# Editing a minibinder against a VapC family toxin

The target was a type II toxin-antitoxin system VapC family toxin from Cytophagales.

Target sequence: MTLMRLWMISRTICKCMKYLLDMHVLLWLLEDDTLIPVETLINLKKPVNRLSVSIVSIWEIGIKQSLGKLSLTRSIQDIINELPNLSIALMPILPTHIIELTKLPFHHHDPFDRLLIAQSLSEGLTVVSKDAYFPLYSISVKWK

Starting binder sequence: GLSPEEQQQIRSMAGFMVAMTLDMKAVAAQGDSEENRKALAERKEYGRAMLKMFEPSKKKTDDKDLHQARANLIAEINK

Every structure and outcome here was predicted by computation, and none was measured.

1. The first design, E45W/Y46G, changed neighbors in the binder's second helix. Glu45 had touched target Leu67 and formed a salt bridge with Lys69, while Tyr46 lay against target Ile63, Leu67, Pro111 and Phe112. The design ranked far worse than the start, which remained the parent sequence, the base for further edits. The binder could not be placed reliably, so its new contacts were unknown. Stripping away the tyrosine ring plausibly left a hydrophobic patch uncovered.

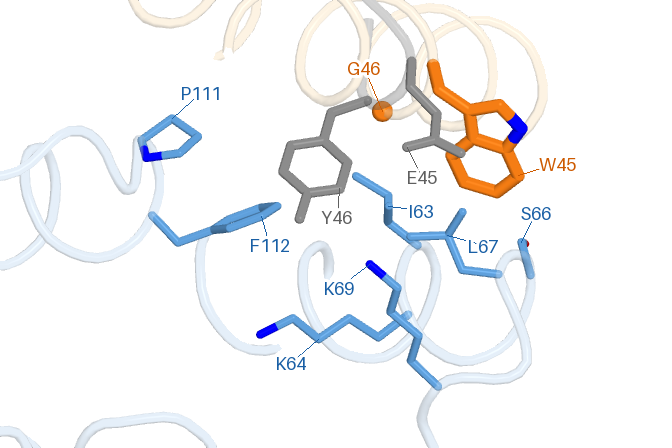
Y46G and E45W near target Ile63, Leu67, Lys69 and Phe112, with old side chains in gray, new ones in orange and target residues in blue. Throughout, dashed lines are the polar contacts of just the one model drawn; the description keeps to bonds found in a majority of the models.

2. S12R/A19K/M50L came next. Binder Ser12 had touched target Trp59 and hydrogen-bonded to the Ile93 backbone, while Ala19 and Met50 met target Leu115 and Ile63, respectively. The calculation strongly disfavored this design, and no trustworthy binding arrangement emerged. Long, charged side chains may have been hard to fit where small ones had faced nonpolar surface.

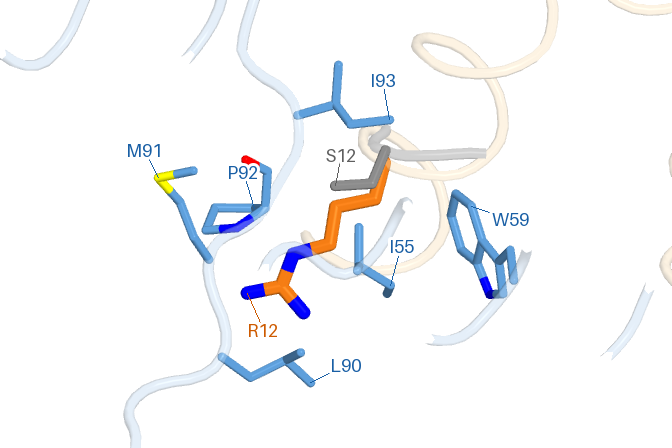
S12R, overlaid on the parent sequence's pose, near target Trp59, Pro92 and Ile93.

3. F16E/R43E replaced binder Phe16, which had nestled among target Trp59, Ile63, Ile93, Phe112 and Leu115, and binder Arg43, which had touched target Pro111 and bonded to the His109 backbone near the like-charged Arg114. The design came out behind in the prediction. Glu16 retained only target Trp59, and Glu43 only Pro111. Putting a charge into a hydrophobic pocket probably cost more than any relief from repulsion gave back.

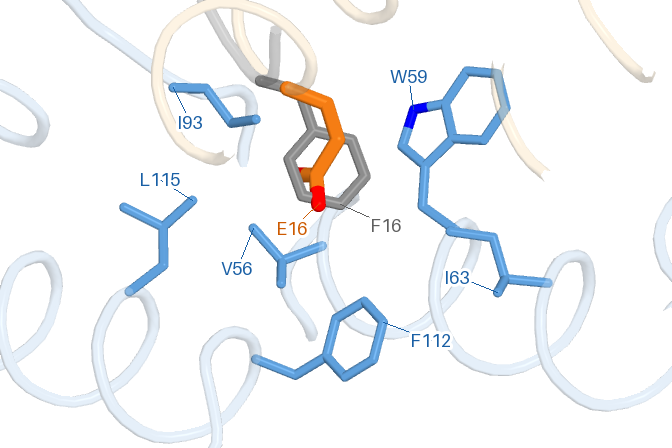
F16E among target Trp59, Ile63, Ile93, Phe112 and Leu115.

4. F16Y/M50R altered the same pocket residue and the methionine beside target Ile63. The pair was predicted to be neutral, and the parent sequence stayed. Tyr16 held on to target Trp59, Ile93 and Leu115 but not Ile63 or Phe112, while Arg50 reached Trp59 and Ile63. An aromatic ring and arginine's long hydrocarbon stem may have preserved enough packing.

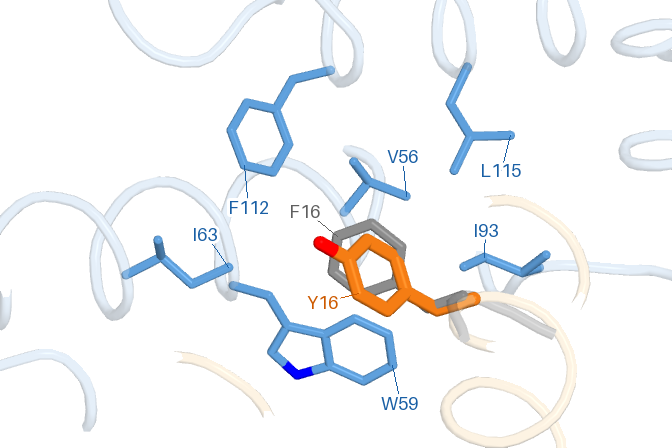
F16Y with target Trp59, Ile93, Phe112 and Leu115.

5. In G15S/V27E/Y46K, binder Gly15 had grazed target Ile93 and Ile98, Val27 had met target Phe106, and Tyr46 had covered the patch around target Ile63. This design ranked much worse. Ser15 settled against both isoleucines, and Glu27 hydrogen-bonded to target His109. Lys46 gained a salt bridge to target Asp110 but gave up Ile63 and Leu67, suggesting that new polar bonds were poor compensation for lost hydrophobic contact.

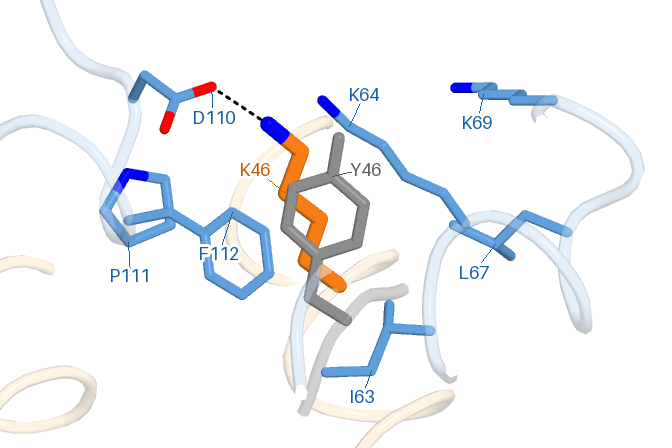
Y46K near target Ile63, Leu67, Asp110 and Phe112.

6. F16N/E35S edited the binder's pocket-filling phenylalanine and its Glu35, which had rested against target His109 and hydrogen-bonded to it. The combination was predicted to be strongly deleterious. Ser35 kept a hydrogen bond to the histidine, but Asn16 reached only target Trp59 and Ile93. A small polar residue seemed a poor fit for the pocket even without a charge.

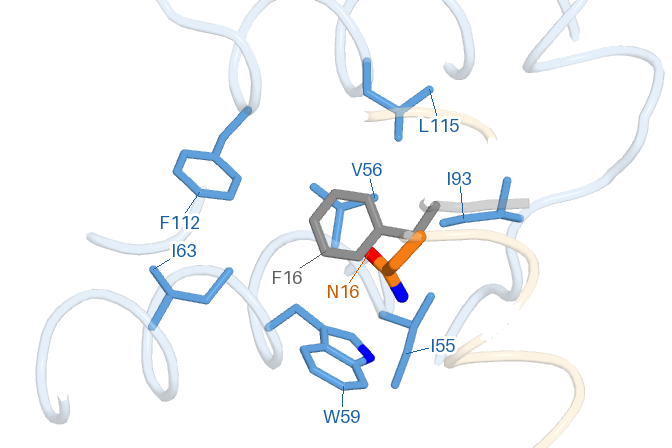
F16N surrounded by target Val56, Trp59, Ile93 and Phe112.

7. E35Y/M50I changed the binder residues facing target His109 and Ile63, respectively. The design fell far behind in the prediction. Both new side chains kept those partners, although Tyr35 lacked the hydrogen bond. That loss, or a branched isoleucine in the helix, may have mattered, but the contacts did not explain so large a drop.

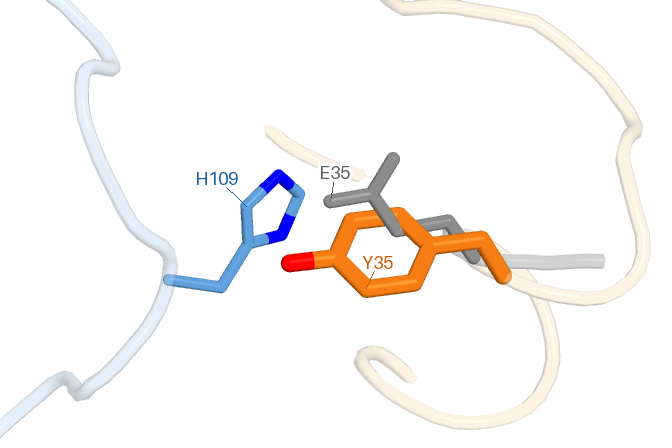
E35Y beside target His109.

8. F16Y/D23P/A39F edited the pocket residue along with binder Asp23, salt-bridged to target Arg114, and binder Ala39, which lay against target His109. The calculation heavily disfavored it. Tyr16 bonded to the backbone of target Glu60, and Phe39 stayed on His109. Pro23 touched target Phe106, His109 and Pro111, without the salt bridge. Since Tyr16 had been tolerated in design 4, a helix-distorting proline or crowding by Phe39 seemed the likelier cause.

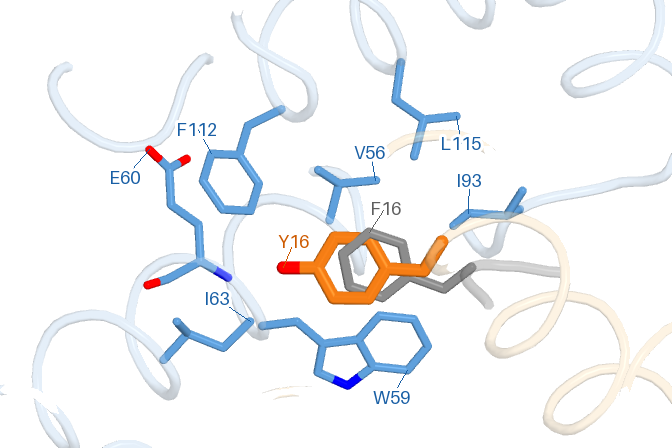
F16Y near target Trp59, Glu60, Ile63 and Phe112.

9. S12G/L22I removed the serine side chain at target Trp59 and Ile93 and replaced a leucine that had only brushed target Ile98 and Thr102. It ranked far below the parent sequence. Ile22 made firmer contact with target Ile98 and Leu101, but Gly12 had no lasting partner. Losing the hydrogen bond and loosening the helix with glycine could both have contributed.

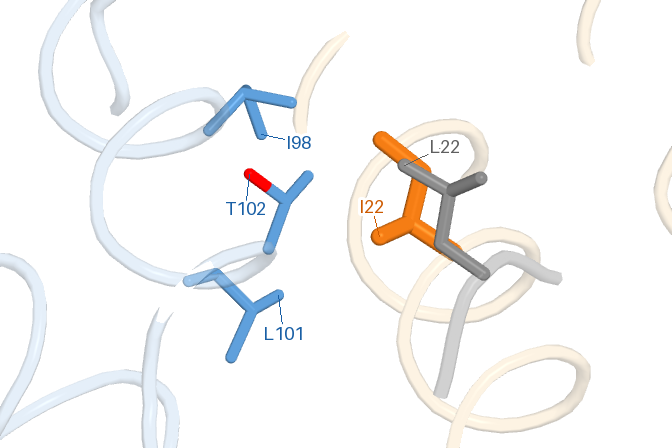
L22I alongside target Ile98, Leu101 and Thr102.

10. Before Q8L/V27T/M53R, binder Gln8 had touched target Pro92, Val27 had touched target Phe106, and Met53 had lain across target Gly62 and Ile63. The edits were predicted to be deleterious. Leu8 kept its partner, whereas Thr27 hardly reached Phe106. Arg53 hydrogen-bonded to target Ser66 and the Gly62 backbone but left Ile63. Once more, the nonpolar contacts were perhaps worth more than the added bonds.

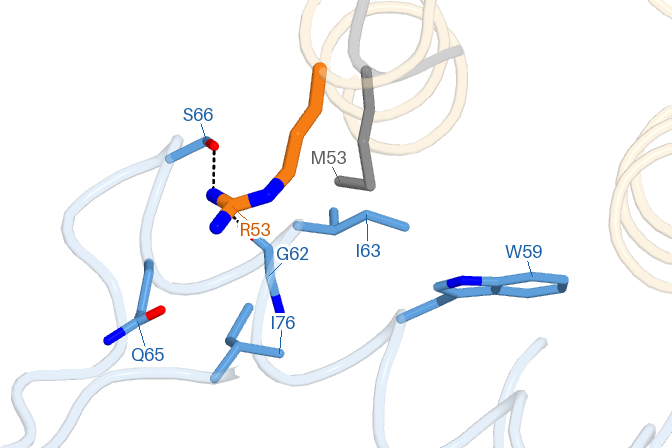
M53R near target Gly62, Ile63 and Ser66.

11. M20V/A26I/A39S changed binder residues that had contacted target Pro111, Phe106 and His109, in that order. The prediction put this design far behind. Ile26 and Ser39 retained their partners, but Val20 lost its hold, and binder Ser12 no longer bonded to target Ile93. Valine was probably too short, and extra bulk at position 26 may have shifted the first helix.

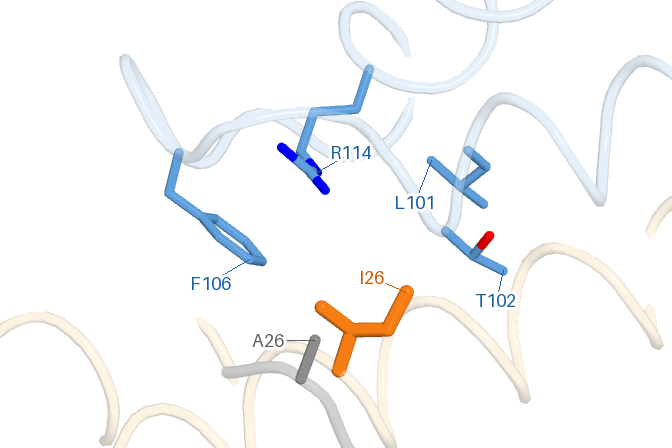
A26I with target Leu101, Thr102, Phe106 and Arg114.

12. S12Q/A26V/E45R replaced the serine bonded to target Ile93, the alanine against target Phe106 and the glutamate paired with target Lys69. It was strongly disfavored by the calculation. Gln12 touched only target Pro92, and Val26 stayed on Phe106. Arg45 put a positive charge beside Lys69, which paired with binder Glu42 instead. Repulsion and the missing serine bond were both plausible costs.

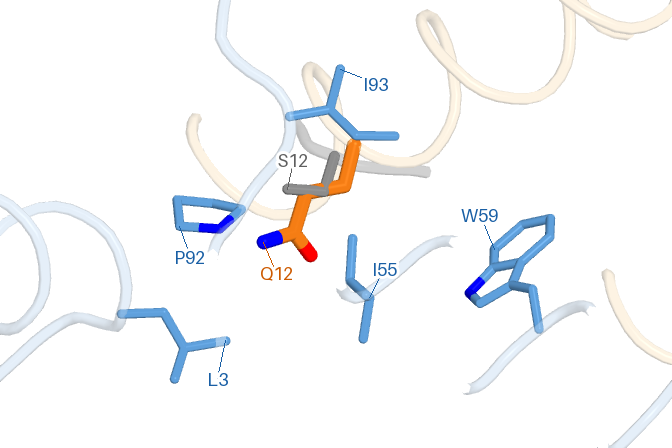
S12Q near target Trp59, Pro92 and Ile93.

13. Q30M/N72D edited binder Gln30, which had leaned on target Phe106, and Asn72, in the binder's third helix with no persistent target contact. The design came out ahead in the prediction and became the parent sequence. Met30 reached both target Phe106 and His109, while Asp72 remained unengaged. Elsewhere, binder Phe16 gained target Val56, and binder Val18 lost target Ile98. Flexible, nonpolar methionine likely suited the aromatic rings, though neither edit was tested alone.

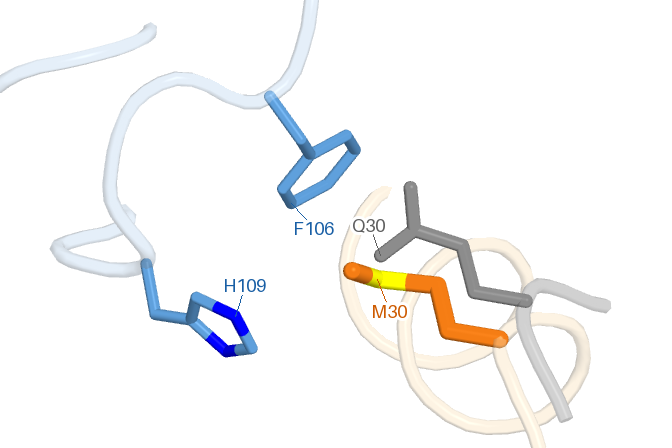
Q30M beside target Phe106 and His109.

14. F16E/M20F removed the ring from the hydrophobic pocket and introduced one where binder Met20 had touched target Pro111. It ranked much worse than the new parent sequence. Glu16 contacted just target Trp59 and Ile93, Phe20 still met only Pro111, and binder Ser12 lost its hydrogen bond. A ring one helical turn away apparently could not stand in for Phe16.

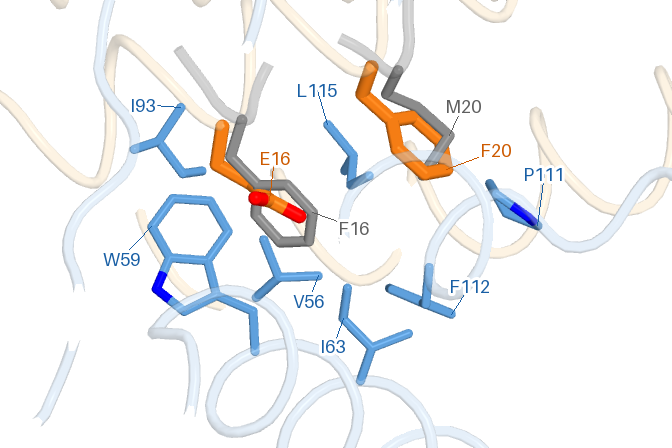
F16E and M20F with target Trp59, Ile93, Pro111 and Phe112.

15. D23N/R43A took away the aspartate paired with target Arg114 and the arginine lying against target His109 and Pro111. The predicted effect was neutral, and neither edit was kept. Ala43 made no stable contact, but Asn23 took over the bond to the His109 backbone and the contact with Pro111. That handover, along with a new salt bridge from binder Glu42 to target Lys69, may have balanced the losses.

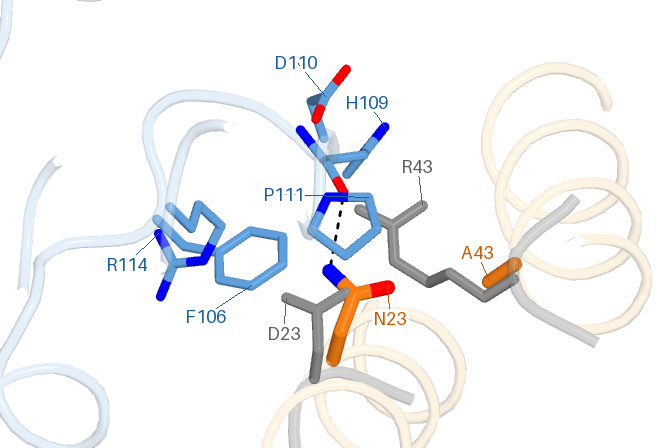
D23N and R43A near target His109, Pro111 and Arg114.

16. L22F/Y46H enlarged the leucine at the fringe of target Ile98 and Thr102 and shrank the tyrosine spanning target Ile63, Leu67, Pro111 and Phe112. This was predicted to be highly deleterious. Phe22 engaged both of its neighbors, but His46 lost Leu67 and Pro111, and binder Ser12 lost its bond to target Ile93. The smaller, more polar ring probably covered its patch too thinly.

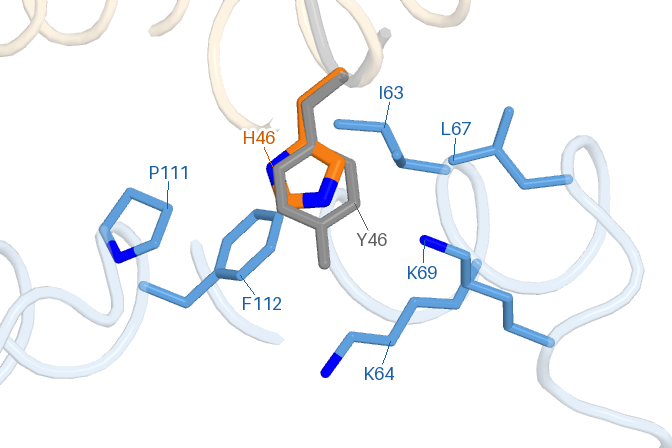
Y46H among target Ile63, Leu67, Pro111 and Phe112.

17. S12L/A26L put leucines in place of the serine at target Trp59 and Ile93 and the alanine at target Phe106. The design ranked far worse. Leu12 met target Ile55 and Pro92 instead, with no hydrogen bond, and Leu26 moved to target Leu101. Both sites appeared to prefer small side chains, consistent with the earlier designs that enlarged them.

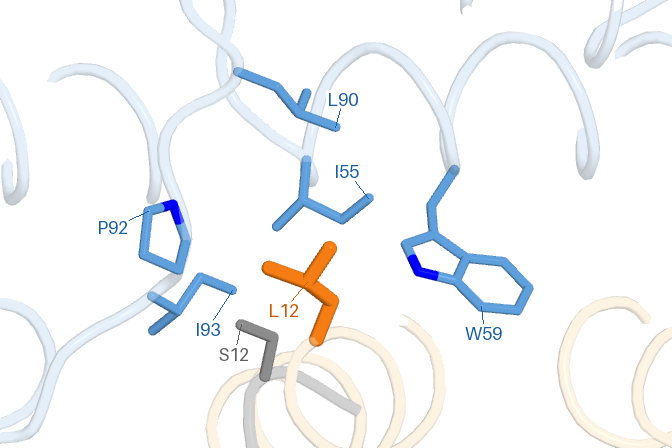
S12L near target Ile55, Trp59, Pro92 and Ile93.

18. D23E/R43Y/G47S changed the aspartate bridged to target Arg114, the arginine on target His109 and Pro111, and a glycine with no regular target partner. The calculation favored this design, and all its edits were kept. Glu23 preserved the salt bridge while also resting against target Leu101, Phe106 and Arg114. Tyr43 covered His109 and Pro111 without the backbone bond, and Ser47 stayed off the target. Glutamate's longer reach and the removal of a positive charge near Arg114 may have helped, as might replacing a helical glycine, but their effects could not be separated.

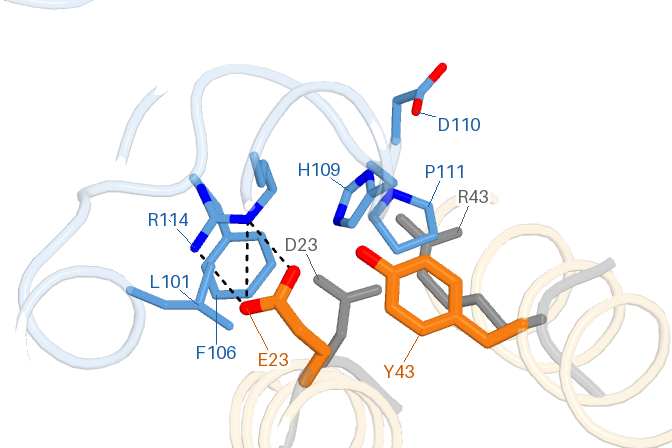
R43Y and D23E with target Leu101, Phe106, His109, Pro111 and Arg114.

Design 18 was the best overall. It carried Q30M/N72D and D23E/R43Y/G47S, ranked better than the start and had a confidently predicted interface.

Final binder sequence: GLSPEEQQQIRSMAGFMVAMTLEMKAVAAMGDSEENRKALAEYKEYSRAMLKMFEPSKKKTDDKDLHQARADLIAEINK

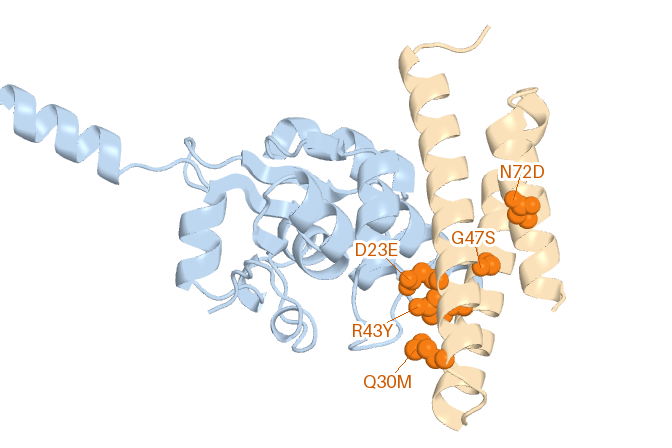
The whole final complex, with the target in pale blue, the binder in pale orange and side chains that differ from the start as orange spheres.

Against this target, the predictions favored aromatic anchors on the binder's first two helices: Phe16 in the pocket lined by target Trp59, Ile93, Phe112 and Leu115, and Tyr46 across target Ile63, Leu67, Pro111 and Phe112. They also favored small residues at binder positions 12, 19 and 26, with Ser12 bonding to the target backbone, and nonpolar ones at 20, 27, 30 and 53. In the preferred design, binder Glu23 and Glu45 faced target Arg114 and Lys69, and binder Tyr43 covered target His109 and Pro111.

Because edits always came in groups, each positional lesson was an inference. The predictions argued against charged or small polar residues at binder position 16, giving up the tyrosine at 46, adding bulk at the small sites, placing a positive charge at 45, and introducing proline or glycine into the contact helices. New polar bonds generally did not rescue designs that had surrendered hydrophobic packing.